The target is a thioredoxin domain-containing protein from Cytophagales.

Target sequence: MKSPHANYKKTIGLTFALLLWMGIHMATAQEIQVIKYEELNQIIQKQDGKTRVINFWATWCAPCVKELPQFEALYEKYKNKNTEVILVSMDFADQLDAKVKKFAAKKNLKSTLYLLDETDYNSFIDKIDPAWSGAIPATLMIRSKTNTRIFIEKEFKEGELEKVYLNFIN

Starting minibinder: LVEEVKEILDEVKKNIEKALDYGDKLEKLVKEHMKGAGEDGAFALRIVQKMKKAKSAKQAYYFLQLLLTFLEYVRRKAQ

Computed backbone of the complex, before any changes:
Amino acid sequence: MKSPHANYKKTIGLTFALLLWMGIHMATAQEIQVIKYEELNQIIQKQDGKTRVINFWATWCAPCVKELPQFEALYEKYKNKNTEVILVSMDFADQLDAKVKKFAAKKNLKSTLYLLDETDYNSFIDKIDPAWSGAIPATLMIRSKTNTRIFIEKEFKEGELEKVYLNFIN
Amino acid sequence: LVEEVKEILDEVKKNIEKALDYGDKLEKLVKEHMKGAGEDGAFALRIVQKMKKAKSAKQAYYFLQLLLTFLEYVRRKAQ
């Protein structure tokens, strides 16, 4: 049986934990910028010596979602080693609040997150990579230091993303 | 439904211009197979409508692949 005094301490502890959780959630939740291809291309073409790992995904894409933890792990491990991990949602723009923001918060996504609201698909799919069929998941890795890139249209198996990344930067 | 969309995708892989021809057939298939599927059915139809409005075969091909990927997701979720 719980005493009235034990409930008081648990209530204070739960309130403090809830406030910390809300604060952490709000502090780690990024504004998701809605961008067009032109803005994405500025990111792709940036000549700042960084390596960029750009993943095209959507909330409804199960293989995309399954591999997202690998991108988050890559971000955490290499964020201070001249690498930027960028998640580009292909969800429809009218689903930003209802789907994408809620998913990002629930999964605690820390990587940079954009929603690509481009309606001229002929203007961007070929421009990103001529071999791209438009299917997701797809990953673009860019090394501005050496002006090199690779494009990978597949779901990464467990541990595969980091191996591909390390091979790309070496 | 997934199998029918896969067959269409296989035909489009042989000749990408055929992607422009399948919009009405896909709309009929989605309406028939996803009746009562709620938001999943509505989202699948939105993909098909985008495909029907595509300005190029490559754009239509993108939406066909998107449709298949989404339908695989829906099937896995129902299991």
């Amino acid at each position: 049986m719980k005493s009235p005094h034990a409930n008081y301490k648990k209530t204070i502890g739960l309130t403090f934990a809830l406030l910390l959780w809300m604060g952490i959630h709000m502090a780690t939740a990024q504004e998701i910028q809605v961008i067009k291809y032109e803005e994405l291309n500025q990111i792709i073409q940036k000549q700042d010596g960084k390596t960029r790992v750009i993943n095209f995904w959507a909330t409804w894409c199960a293989p995309c979602v399954k591999e997202l933890p690998q991108f988050e792990a890559l971000y955490e491990k290499y964020k201070n080693k001249n690498t930027e991990v960028i998640l580009v949602s292909m969800d429809f723009a009218d689903q930003l609040d209802a789907k994408v923001k809620k998913f990002a918060a629930k999964k605690n996504l820390k990587s940079t997150l954009y929603l690509l609201d481009e309606t001229d698909y002929n203007s961007f799919i070929d421009k990103i990579d001529p071999a791209w069929s438009g299917a997701i998941p797809a990953t673009l890795m860019i090394r501005s230091k050496t002006n090199t890139r690779i494009f990978i249209e597949k779901e990464f198996k467990e541990g595969e993303l980091e191996k591909v990344y390390l091979n790309f930067i070496n | 439904l997934v199998e029918e969309v896969k067959e269409i995708l296989d035909e489009v892989k042989k000749n990408i211009e055929k992607a422009l021809d399948y919009g009405d057939k896909l709309e009929k298939l989605v309406k028939e197979h996803m009746k009562g599927a709620g938001e999943d059915g509505a989202f699948a139809l939105r993909i098909v409508q985008k495909m029907k409005k595509a300005k190029s075969a490559k754009q239509a091909y993108y939406f066909l692949q998107l449709l298949l990927t989404f339908l695989e997701y829906v099937r896995r979720k129902a299991q």

Every structure and outcome here comes from computer prediction, and none has been measured in an experiment.

What does F43M, in the binder's third helix, do to the starting design? Predicted binding stays about the same. A flexible side chain replaces an aromatic ring, but neither version can be placed reliably on the target, so there are no contacts to compare. The starting design remains the current lead.

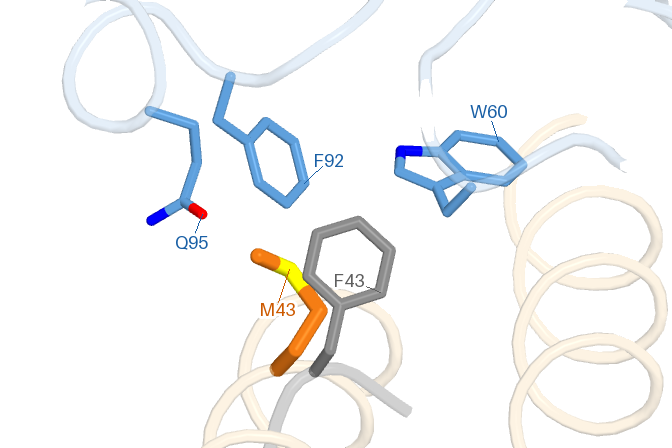
F43M near target W60, F92 and Q95, with the old side chain in gray, the new one in orange and target residues in blue. Dashes in these pictures mark polar contacts in a single prediction; the text goes by what most predictions agree on, which may be fewer bonds.

How does Q59R, in the fourth helix, compare? This mutant has weaker predicted binding and is set aside. Arginine adds length and a positive charge, but with the binder's placement uncertain before and after, no contact explains the loss.

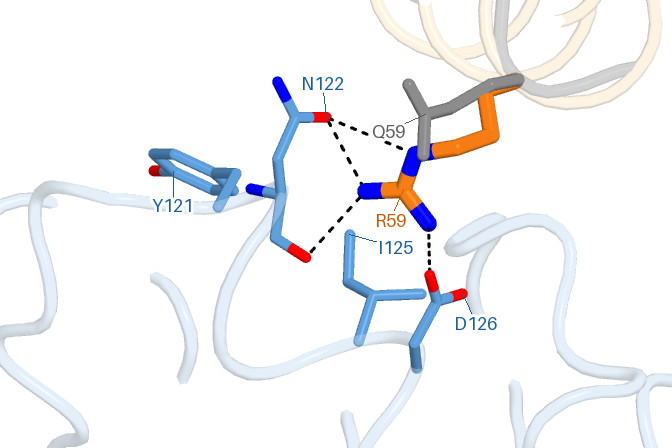
Q59R near target Y121, N122, I125 and D126, with the old binder laid onto the new pose.

What about Y61N, on the same helix? It makes little difference to predicted binding. Trading the ring for a small polar amide leaves the pose unresolved, and the binder keeps Y61.

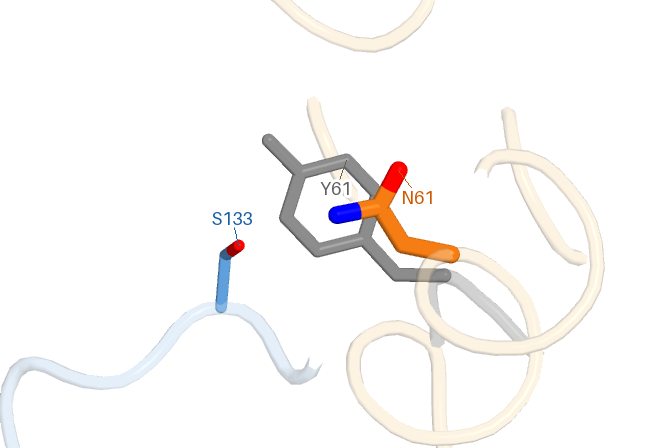
Y61N beside target S133.

What happens with L66W, also in the fourth helix? Predicted binding is stronger, and this mutant becomes the current lead. With leucine the binder has no dependable pose, whereas tryptophan settles against target W60, M90 and F92. Its broad ring probably covers this hydrophobic patch in a way the smaller leucine cannot, giving the binder an anchor.

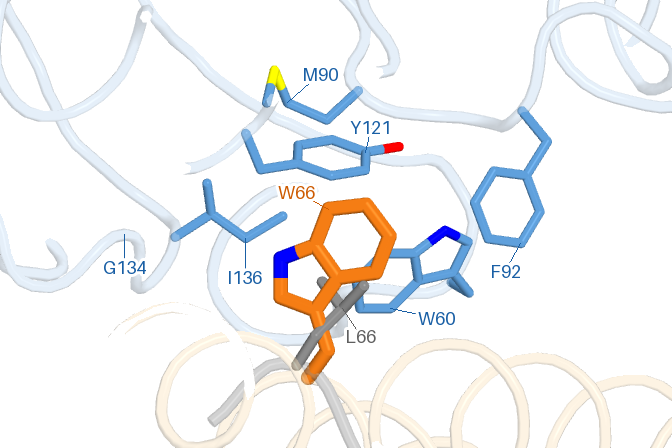
L66W among target W60, M90, F92, Y121, G134 and I136.

With W66 in place, how does the binder take E39W? The mutation weakens predicted binding and is dropped. E39, in the third helix, only grazes target K99, yet with tryptophan there the pose becomes uncertain. An acid may suit the neighborhood of that lysine better than a bulky, uncharged ring.

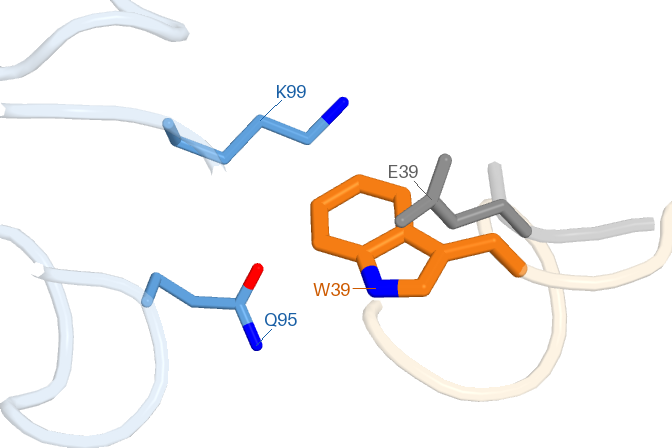
E39W near target Q95 and K99.

What comes of Q65Y, next to the binder's W66? Predicted binding is much weaker, so Q65 stays. The glutamine hydrogen-bonds to target S133, including its backbone, while the tyrosine mutant has no reliable placement. A slim amide can both donate and accept hydrogen bonds, and a rigid ring probably cannot reproduce its geometry.

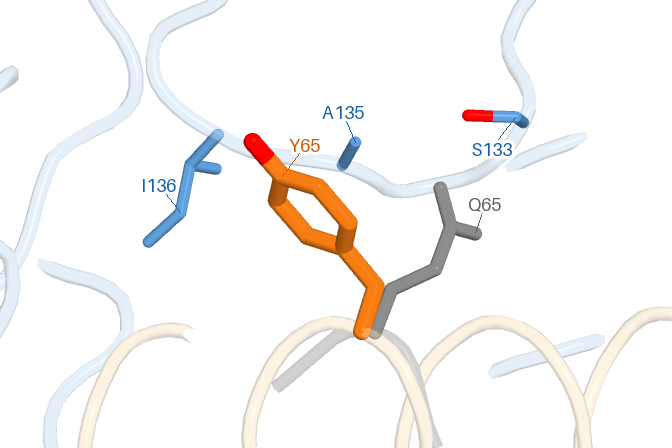
Q65Y beside target S133, A135 and I136.

How does F43W, a swap of one aromatic residue for another, fare? It is predicted to bind more weakly than the current lead and is not kept. The binder's F43 rests against target W60 and F92, and with tryptophan the complex is no longer clearly defined. The larger ring may fit poorly against those two aromatics.

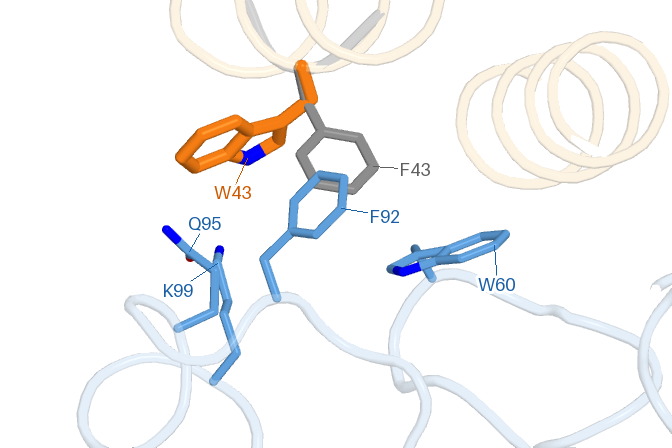
F43W near target W60, F92, Q95 and K99, with the mutant laid onto the earlier design's pose.

What is the effect of K58A, near the start of the fourth helix? Predicted binding weakens, and the current lead keeps K58. The lysine forms a salt bridge with target D126, whereas alanine makes no consistent contact and the binder adopts a different pose. Because the whole pose changes, the loss cannot be pinned on the salt bridge alone.

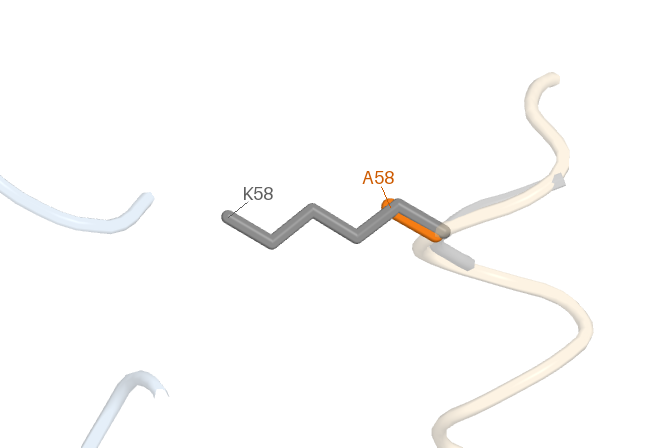
K58A with the old binder laid onto the new pose and no target residue close enough to be drawn.

What does the charge reversal R76E do at the other end of that helix? It strengthens predicted binding and joins L66W in the current lead. Arginine lies against target A62, while glutamate only brushes it. That reduced contact does not explain the gain, though a more favorable balance of charge is one possibility.

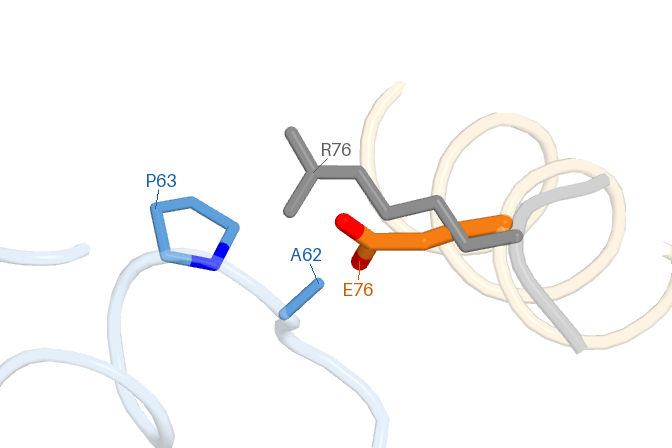
R76E near target A62 and P63.

How does E39W behave on the L66W/R76E background? Here predicted binding is far weaker, and E39 is retained. The glutamate now forms a salt bridge with target K99, and tryptophan can lean on that lysine but cannot pair with its charge. The binder's F43 also loses contact with target Q95. A new salt bridge between binder E76 and target K66 apparently does not compensate.

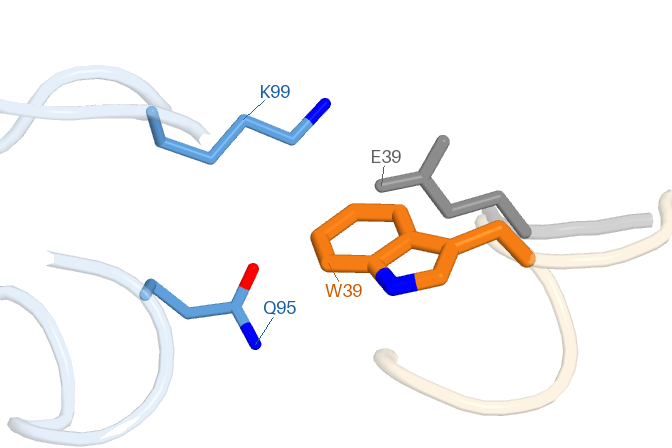
E39W beside target Q95 and K99.

What follows from F43P in the third helix? A large drop in predicted binding rules this mutant out. Phenylalanine sits against target W60, F92 and Q95, while proline loses W60 and scarcely reaches the other two. Binder I47 picks up a contact with target F92, but binder K58 stops packing against target D126. The missing ring is a likely cause, and proline may also distort the helix.

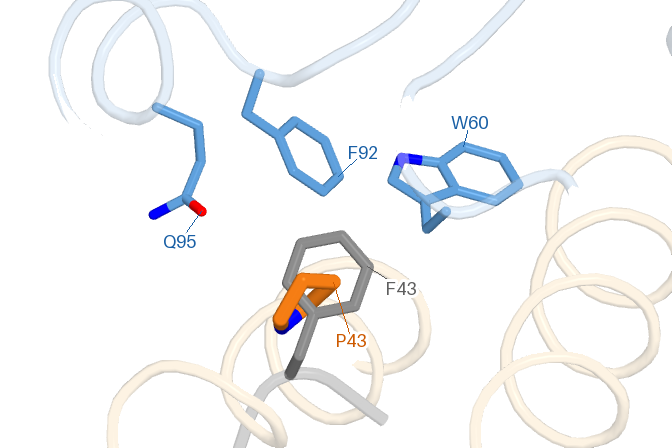
F43P facing target W60, F92 and Q95.

Where does Q65K leave the design? Its predicted binding is much weaker, so the current lead is unchanged. Lysine still hydrogen-bonds to target S133, but lacks glutamine's backbone bond and close packing with that residue. Binder K58 also loses its packing against target D126. Together with Q65Y, this suggests that the site suits glutamine's size and neutral amide, and that hydrogen-bonding ability alone is not enough.

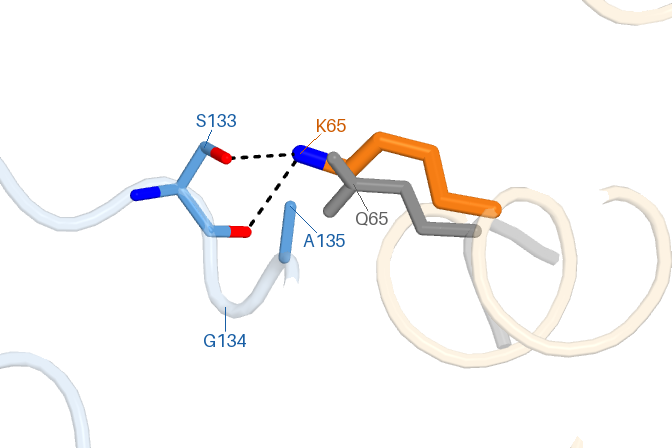
Q65K alongside target S133, G134 and A135.

How does the interface respond to R46E in the third helix? Weaker binding is predicted, and R46 stays. Both side chains lie against target F92, but arginine forms a salt bridge with target D94, whereas glutamate puts a negative charge beside it. Turning attraction into repulsion plausibly explains the result, although packing between binder K58 and target D126 is lost as well.

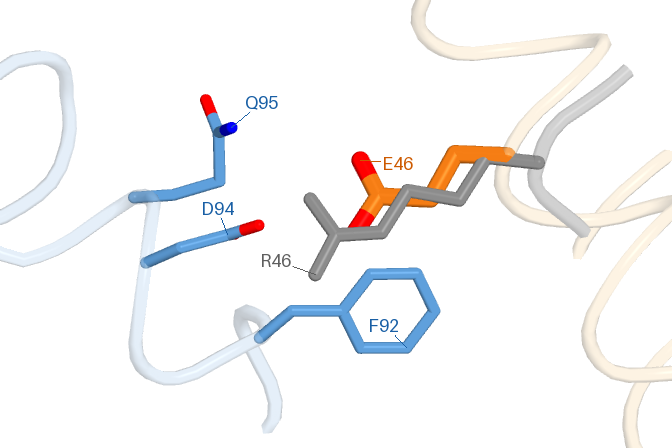
R46E near target F92, D94 and Q95.

And F43S, which puts a small polar group in the third helix? Predicted binding falls sharply, and the mutation is discarded. Serine hydrogen-bonds to target Q95 but gives up the ring's packing against W60, F92 and Q95. With tryptophan and proline also losing ground, phenylalanine seems well sized for this patch once the binder has a settled pose.

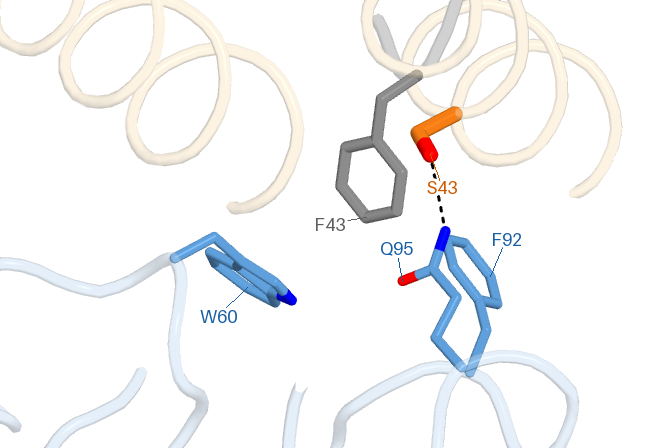
F43S facing target W60, F92 and Q95.

What does Y62M change in the fourth helix? Predicted binding becomes far stronger, and the mutation is carried into the current lead. Both residues contact target Y121, I125 and G134, so their partners alone do not explain the difference. Flexible methionine may fit that surface more snugly than a rigid ring with a hydroxyl. Elsewhere, binder K58 gains hydrogen bonds to the backbone of target P130 and W132, while binder Q65 loses its bond to the backbone of target S133, suggesting a small shift in how the helix sits.

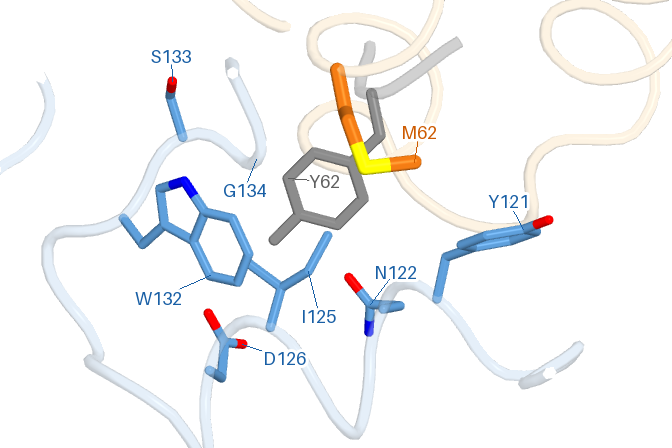
Y62M among target Y121, N122, I125, D126, W132, S133 and G134.

With M62 in the binder, what does K58E do? Predicted binding is essentially unchanged, and the current lead keeps its lysine. Glutamate has no lasting contact with the target, giving up the salt bridge to D126 and the backbone hydrogen bonds to P130 and W132. The contacts do not explain why this is tolerated when K58A, on an earlier background, is not. They caution against assuming that every modelled bond is needed.

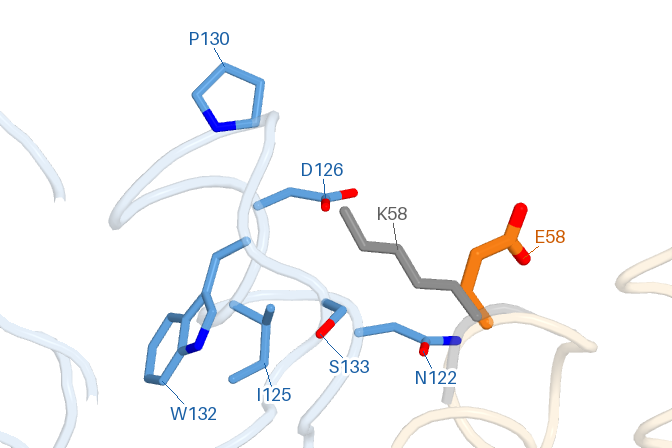
K58E near target N122, I125, D126, P130, W132 and S133.

Which design comes out best overall? It is Y62M/L66W/R76E, with far stronger predicted binding than the start and a confidently modelled interface.

Final sequence: LVEEVKEILDEVKKNIEKALDYGDKLEKLVKEHMKGAGEDGAFALRIVQKMKKAKSAKQAYMFLQWLLTFLEYVREKAQ

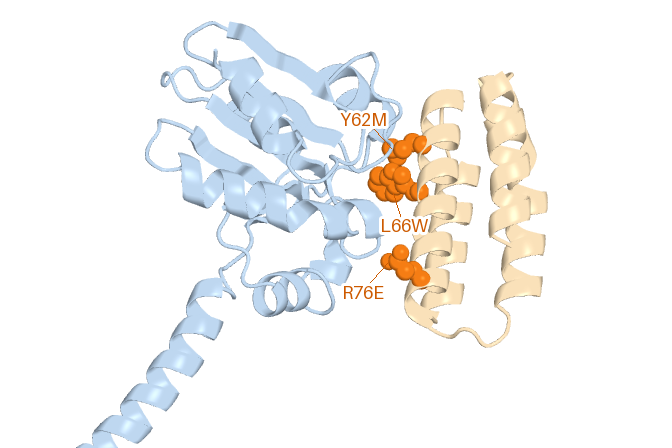
The whole final complex, with the target in pale blue, the binder in pale orange and the side chains of Y62M/L66W/R76E as orange spheres.

What, then, does this target want from a binder? The predictions favor well-fitted hydrophobic side chains on two patches. Around target W60, M90 and F92, they favor tryptophan at binder position 66, which in the final design also hydrogen-bonds to the backbone of target G134, and phenylalanine at 43. Binder T69, F70 and Y73 add contacts with target W60, though their contributions are untested. Against target Y121 and I125, methionine is strongly preferred to tyrosine at binder position 62.

Around that core, the predictions favor binder Q65 at target S133 and complementary charges, with binder E39 near target K99 and binder R46 near target D94. Glutamate is preferred to arginine at binder position 76 for reasons that remain unclear, and position 58 accepts either lysine or glutamate in the final design. They disfavor tryptophan, proline or serine at 43, tyrosine or lysine at 65, tryptophan at 39 and an acid at 46, as well as alanine at 58 and arginine at 59 on the backgrounds where those are tried.